Designing a nanobody against a Methylobacterium DUF1476 protein

The target is a DUF1476 domain-containing protein from Methylobacterium: MLKAFEERERAAELLFVRGEEMRFAAHCYAVRSLAAYAMRKLGVDGQTSEAYARALIATLIEGVADDEALITRVQADLAANGVDVPLAELRIELMRSTAQTAGAAGLMSAELNQSSRSQPVV

The starting nanobody, numbered sequentially along its chain, is: QVQLVESGGGLVQAGGSLRLSCAASERTFRHLAMGWFRQAPGKEREFVAAIDPLGDLTDYADSVKGRFTISRDNNKNTISLQMNSLKPEDTAVYYCAAARSLLGIRAEKNYDHWGQGTQVTVSS

Co-folded model of the target and the binder:
């Protein structure tokens, strides 16, 4: 009884952690897509684009930035390089990337749930 | 507000080495690209080196490439410039600067905060 309770509690903790990891990963992918979008406007090489994306994601990981802070920073970085992009355009691009990533994350969750439900038939 | 303090300047013979250090006063240092600039008497301030917030990407002026190395320690809120094989033309006041962006760009207009500078003099 005690052992079965501990296993059930451990399983619930793993599912919660997995869900949070997937949501965070999806958000990071959306932010990475925004970074790539911005860096294409500058015409920088792949190394520079990847370094920018990593730096932008780092501000998210440290809890410094919400989405408005992120797009504002991207706008400023583009302006510093002589490219003016309206904040609304960057907001739309982040929203588009978030929707695409959320769709992919939802599909992965459905596949995992489907796999889990298939097992109990045995 | 970020405050930047340079140290490590001095007099050195040609061919010698110096290590410059720049201490930042705030934890936000970790989110800033950083750079070193220099100004010789009667000349405009020029780009020397830049480093991105994570230390993954560095950039150098052609005149110092292969001789100078920029690095950062985000736990100590410092950046450093290791200067090897120094030449008389490296004589200048060296400034540490913090960018307003995540990109370590060469244009000084993109750096919002500047140190007071440290003198480097290379004798022939």
């Amino acid at each position: 009884m005690l052992k079965a309770f501990e296993e059930r509690e451990r399983a619930a903790e793993l599912l919660f952690v997995r869900g949070e990891e997937m949501r965070f990963a999806a958000h990071c992918y959306a932010v990475r897509s925004l970074a790539a979008y911005a860096m294409r406007k500058l015409g920088v090489d792949g190394q520079t684009s990847e370094a920018y994306a990593r730096a932008l994601i780092a501000t998210l990981i440290e809890g410094v930035a919400d989405d408005e802070a992120l797009i504002t920073r991207v706008q400023a970085d583009l302006a510093a390089n002589g490219v003016d992009v309206p904040l609304a355009e960057l907001r739309i691009e982040l929203m588009r990337s978030t929707a695409q990533t959320a769709g992919a994350a939802g599909l992965m969750s459905a596949e995992l749930n489907q796999s889990s439900r298939s097992q109990p038939v045995v | 507000q970020v405050q930047l303090v340079e140290s490590g300047g001095g007099l050195v013979q040609a061919g010698g080495s110096l290590r410059l250090s720049c201490a930042a006063s705030e934890r936000t240092f970790r989110h800033l690209a950083m750079g070193w600039f220099r100004q010789a008497p009667g000349k405009e301030r020029e780009f020397v080196a830049a480093i991105d917030p994570l230390g993954d990407l560095t950039d150098y002026a052609d005149s110092v490439k292969g001789r100078f190395t920029i690095s950062r320690d985000n736990n100590k809120n410092t950046i450093s410039l290791q200067m090897n094989s120094l030449k008389p033309e490296d004589t200048a006041v060296y400034y540490c600067a913090a960018a307003r962006s995540l990109l370590g760009i060469r244009a000084e207009k993109n750096y919002d905060h500047w140190g007071q500078g440290t003198q480097v003099t290379v004798s022939s």

All structures and binding effects here are computed rather than measured, and they could be mistaken.

1. After changing L to Y at position 57, K to R at 109 and N to A at 110, the binder is predicted to hold the target more loosely than the starting design does. Originally, its L57 in CDR2 rests against target T48 and A51, while N110 in CDR3 hydrogen-bonds to the backbone of target A80, which K109 grazes. The variant has no reliable pose, and no single change can be blamed.

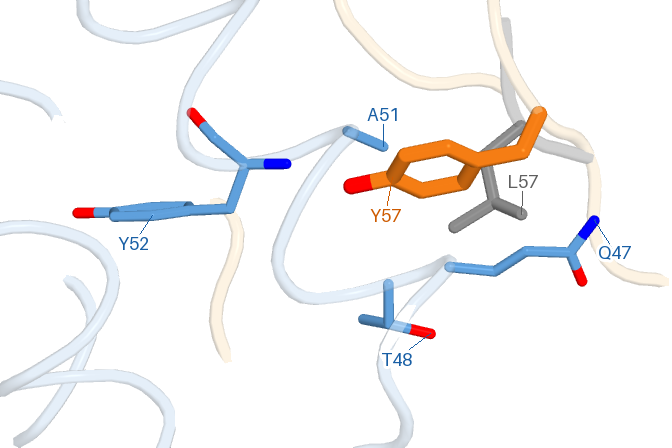
L to Y at 57, overlaid on the earlier pose near Q47, T48, A51 and Y52, with the old side chain gray, the new one orange and target residues blue. The close-ups each come from a single predicted structure, whose polar contacts are dashed; the description keeps to bonds found in a majority of the models.

2. Against the running best, L to P at position 103 likely loses on binding. This CDR3 leucine lies against target M39 and Y52, good hydrophobic partners for it. Proline reaches less far and constrains the backbone, either of which could explain why the variant cannot be placed with confidence.

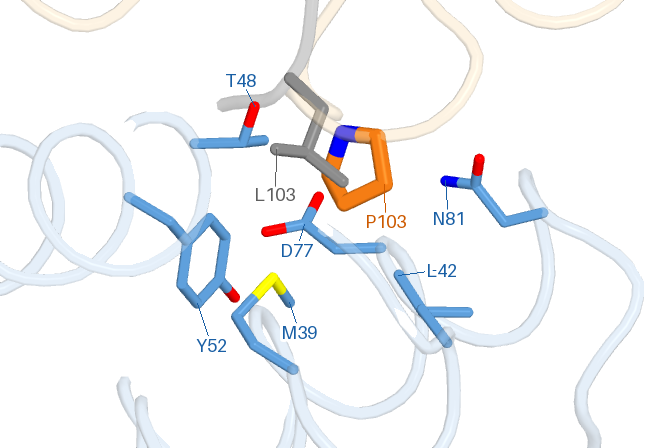
L to P at 103, overlaid on the earlier pose near target M39, Y52 and their neighbors.

3. With N changed to L at position 110, the binder is expected to perform like the running best. Leucine still touches target A80 but cannot hydrogen-bond to its backbone, and binder R30 gains a salt bridge to target E62. The lost bond seems dispensable, or else compensated.

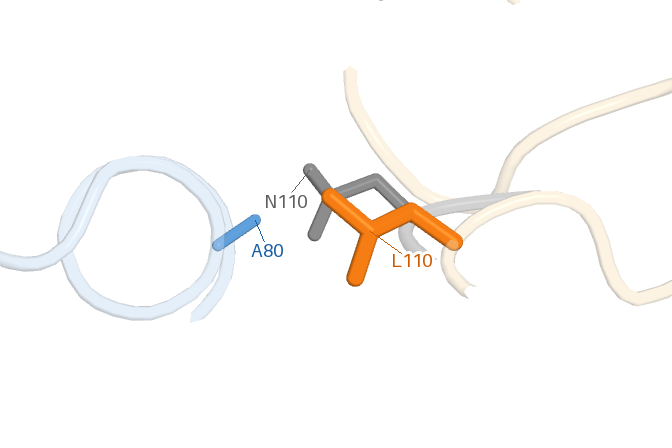
N to L at 110, beside target A80.

4. With I to L at position 105 in place, predicted binding stays about the same. The CDR3 isoleucine only brushes target A80 and N81, and leucine makes no lasting contact. Binder L57 also slips off target T48, apparently at little cost.

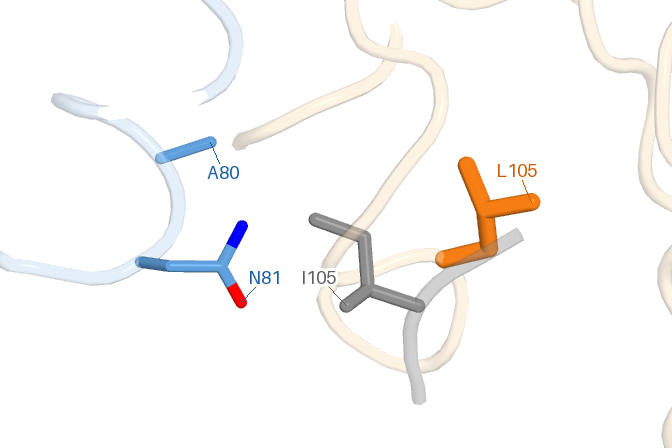
I to L at 105, near target A80 and N81.

5. After R to Q at position 100, the binder is modelled as holding on about as tightly as the running best. The CDR3 arginine grazes target D77, whereas the glutamine variant has a backbone hydrogen bond to target R73. The positive charge appears unnecessary here.

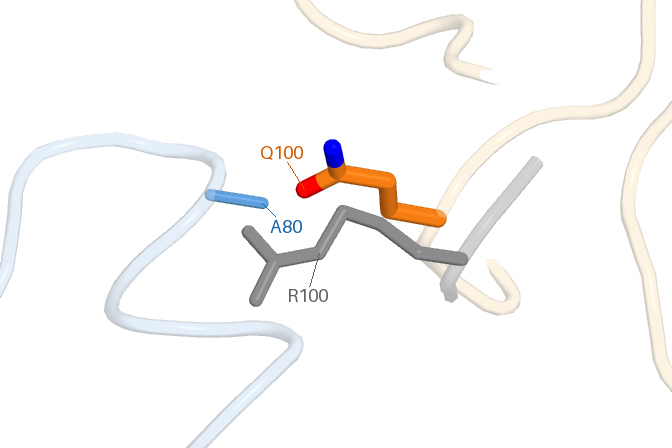
R to Q at 100, with target A80.

6. G to I at position 104 likely wins on binding by a wide margin, and this variant becomes the running best. Neither residue makes steady contact with the target, so direct contacts do not explain the gain. Glycine is very flexible, and a branched side chain may steady CDR3 right beside the binder's L102 and L103.

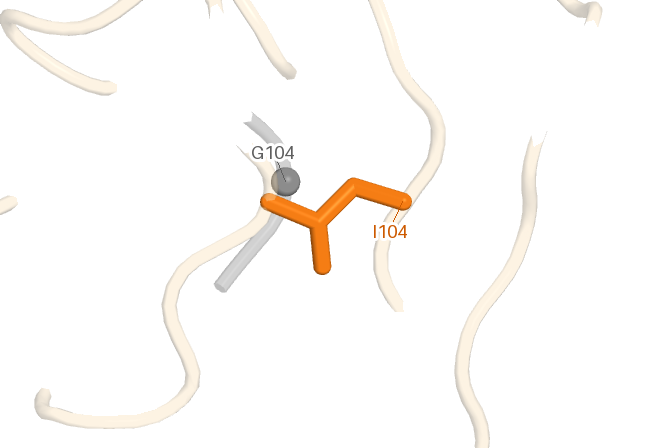
G to I at 104, with no target residue close enough to draw.

7. A variant combining R to I at position 30, R to L at 100 and S to G at 101 is predicted to match the running best. In CDR1, position 30 gives up its salt bridge to target E62, but binder R27 forms one instead. L100 keeps the backbone hydrogen bond to target R73, while G101 loses serine's hydrogen bond to target D77. One arginine may be covering for the other.

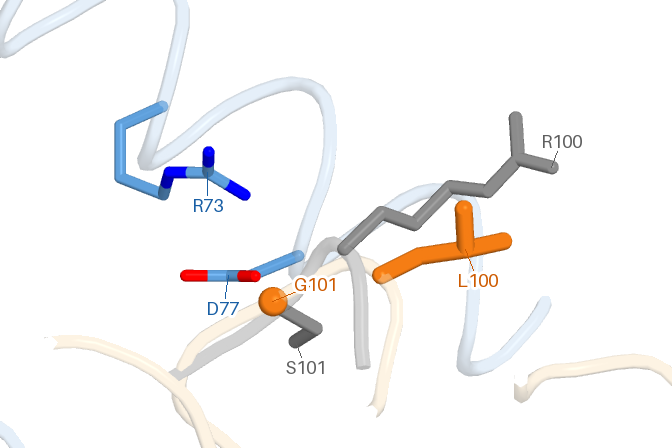
R to L at 100 and S to G at 101, near target R73 and D77.

8. With S to F at position 101, computed binding is weaker than for the running best. The hydrogen bond to target D77 gives way to a ring lying against A76, D77 and A80, and binder R30 settles against target E62. The added contact does not pay off, perhaps because the ring is too bulky and rigid for this stretch of helix.

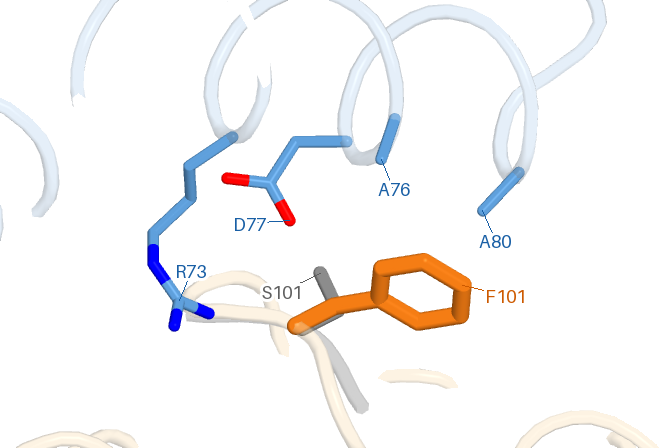
S to F at 101, beside target R73, A76, D77 and A80.

9. After D to I at position 52, L to V at 54 and L to F at 103, the predicted hold is far looser than the running best's. Beforehand, binder D52 skims target A51, L54 leans on R54 and A55, and L103 meets M39 and Y52. No trustworthy pose remains. Reshaping both leucine contacts may spoil the fit, though the effects cannot be separated.

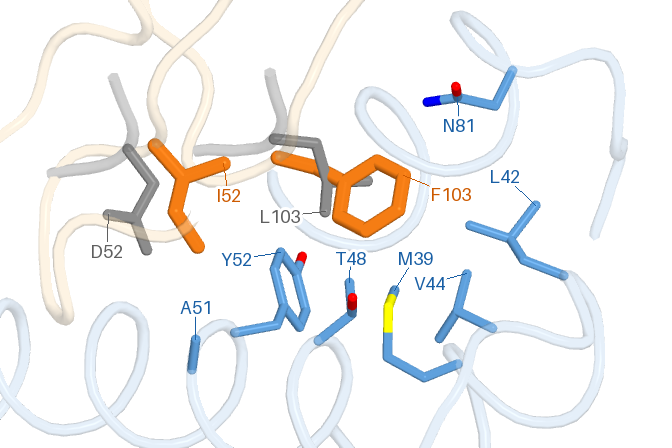
L to F at 103 and D to I at 52, with target residues including M39, A51 and Y52.

10. Changing L to V at position 32, L to T at 57 and L to T at 103 likely loses heavily on binding. In the running best, L32 just reaches target R73, L57 covers Q47, T48 and A51, and L103 sits on M39 and Y52. The variant's placement is uncertain. Shorter, more polar threonines plausibly serve these surfaces less well.

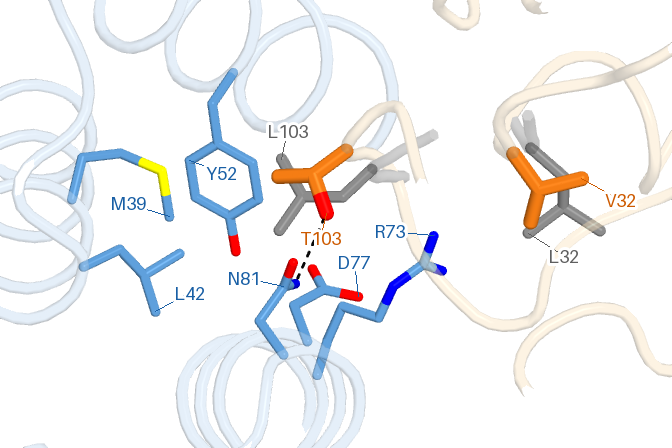
L to T at 103 and L to V at 32, with target residues including M39, Y52 and R73.

11. With P to W at position 53, L to T at 102 and L to M at 103, the binder is expected to fall far short of the running best. Binder P53 normally touches target A55, and L102 nestles among Y52, A55, L56 and R73, its backbone hydrogen-bonded to D77. L103's contact with M39 and Y52 is also at stake. No dependable pose emerges, and crowding at 53 or lost hydrophobic contact in CDR3 could each contribute.

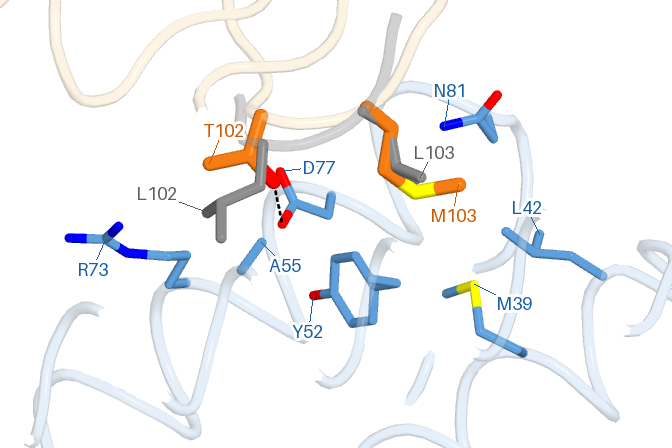
L to M at 103 and L to T at 102, with target residues including M39, Y52, A55 and D77.

12. With S to L at position 101 in place, predicted binding is stronger, making this the running best. Leucine trades serine's hydrogen bond for contact with target A76, D77 and A80. New backbone hydrogen bonds join binder H31 to target R73 and binder L103 to target D77, and binder I105 settles onto A80. Leucine meets the same residues as phenylalanine did, but its smaller, more flexible side chain may let the neighbors seat better.

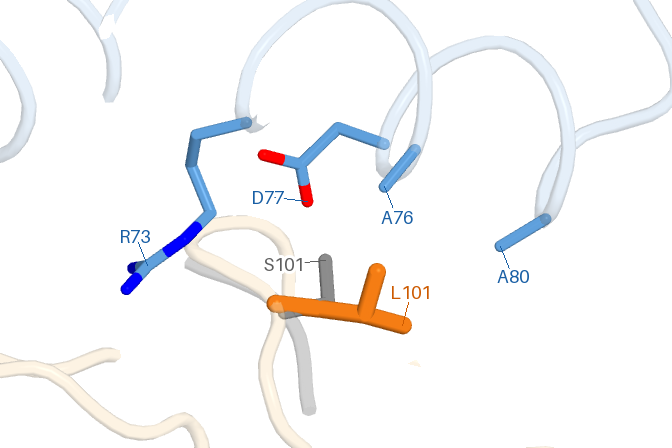
S to L at 101, beside target R73, A76, D77 and A80.

13. After L to F at position 54, L to S at 101 and I to G at 104, the binder is predicted to hold on far more loosely than the running best. The variant, which has no convincing pose, removes the leucine facing target A76, D77 and A80 and alters the contact with R54 and A55. Undoing both earlier gains could account for the drop, so phenylalanine's own effect is unclear.

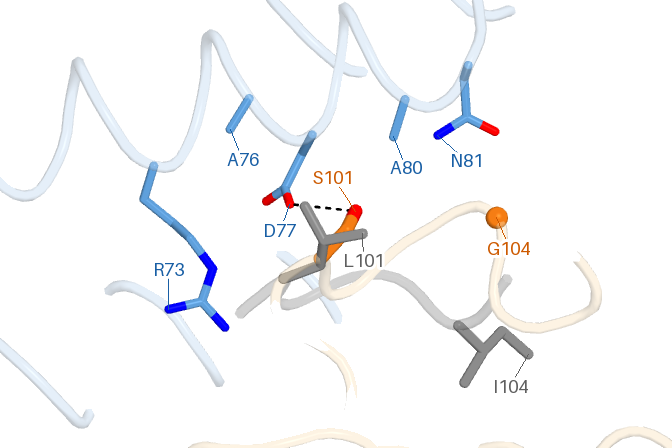
L to S at 101 and I to G at 104, with target R73, A76, D77, A80 and N81.

14. Against the running best, R to G at position 100 likely loses on binding. Arginine only grazes target R73 here, and glycine hydrogen-bonds to it through the backbone. Binder R30 also gains a salt bridge to target E62, but H31 loses its bond to R73 and L102 leaves target A55. Glycine may loosen the loop in a way that glutamine and leucine do not.

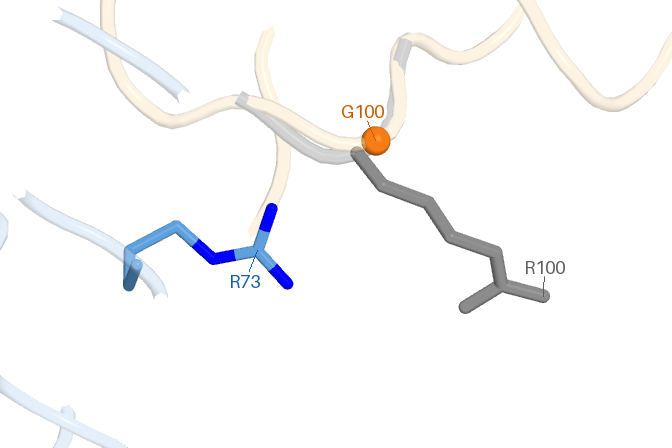
R to G at 100, next to target R73.

15. A variant with F to V at position 29, A to T at 33 and R to E at 100 is predicted to outperform the running best, and replaces it. Neither CDR1 position steadily touches the target, before or after. E100 makes a backbone hydrogen bond to target R73, and binder H31 adds contact with target A58. A negative charge may suit the vicinity of R73, but no salt bridge appears, and the credit belongs to the set.

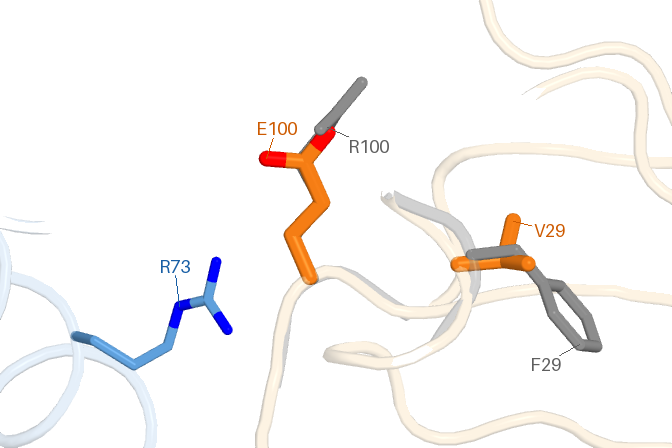
R to E at 100 and F to V at 29, with target R73.

16. With L to V at position 101, computed binding is weaker than for the running best. Valine touches target D77 but misses A76 and A80. Binder L103 also loses its backbone bond to D77, and I105 leaves A80. Valine seems too short to support this part of the interface.

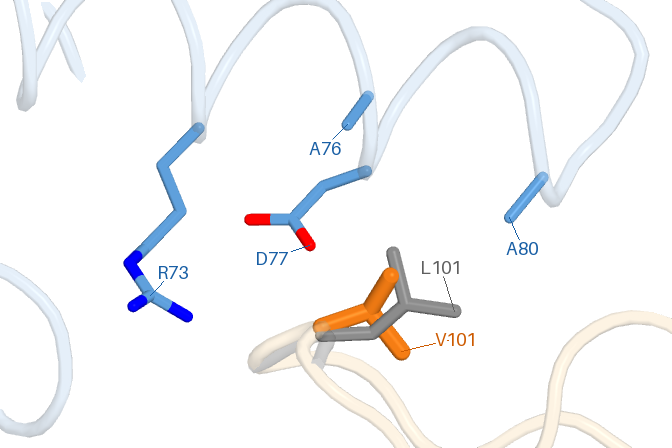
L to V at 101, near target R73, A76, D77 and A80.

17. After L to E at position 32, the binder is expected to hold on about as tightly as the running best, which stays. Leucine skims target R73, while glutamate finds no stable partner, and binder E100 loses its backbone bond to R73. Placing an acid near an arginine does not guarantee a salt bridge.

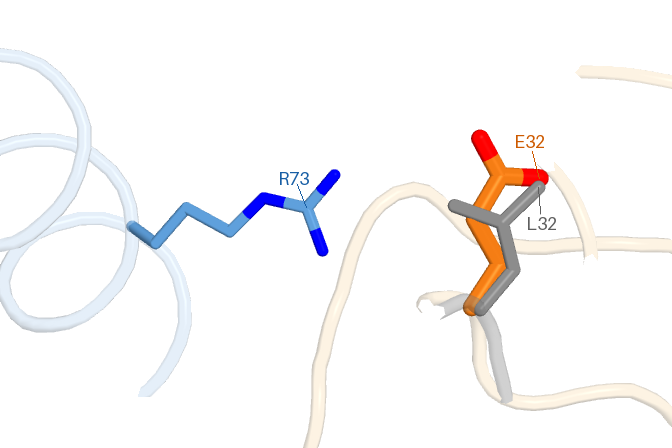
L to E at 32, near target R73.

The best design overall is variant 15, which carries V29, T33, E100, L101 and I104. It has a confidently modelled interface and is predicted to bind far better than the starting design.

Its sequence is: QVQLVESGGGLVQAGGSLRLSCAASERTVRHLTMGWFRQAPGKEREFVAAIDPLGDLTDYADSVKGRFTISRDNNKNTISLQMNSLKPEDTAVYYCAAAELLLIIRAEKNYDHWGQGTQVTVSS

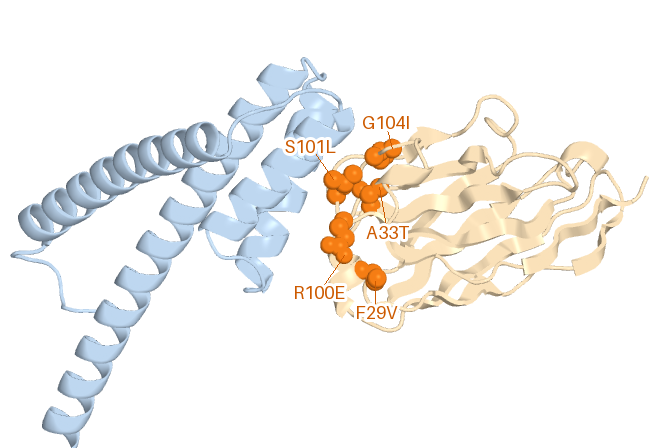
The final complex, with the target pale blue, the binder pale orange and side chains that differ from the start as orange spheres.

The predictions favor a run of CDR3 leucines against this target's helices: L101 on A76, D77 and A80, L102 among Y52, A55, L56 and R73, and L103 on M39 and Y52. Backbone hydrogen bonds to target D77 and R73 accompany them. Isoleucine is much preferred to glycine at binder position 104, despite making no steady contact.

The favored design also keeps CDR2's P53, L54 and L57 against the target helix from Q47 to A55, with binder D56 paired to target R54. In CDR1, H31 lies against target A58, T59, E62 and V64, and an arginine pairs with E62. Positions 32 and 110 look more forgiving.

The predictions argue against phenylalanine or valine at 101, glycine at 100 and proline at 103. Every variant that replaces L103 fares worse, although only proline is tested alone.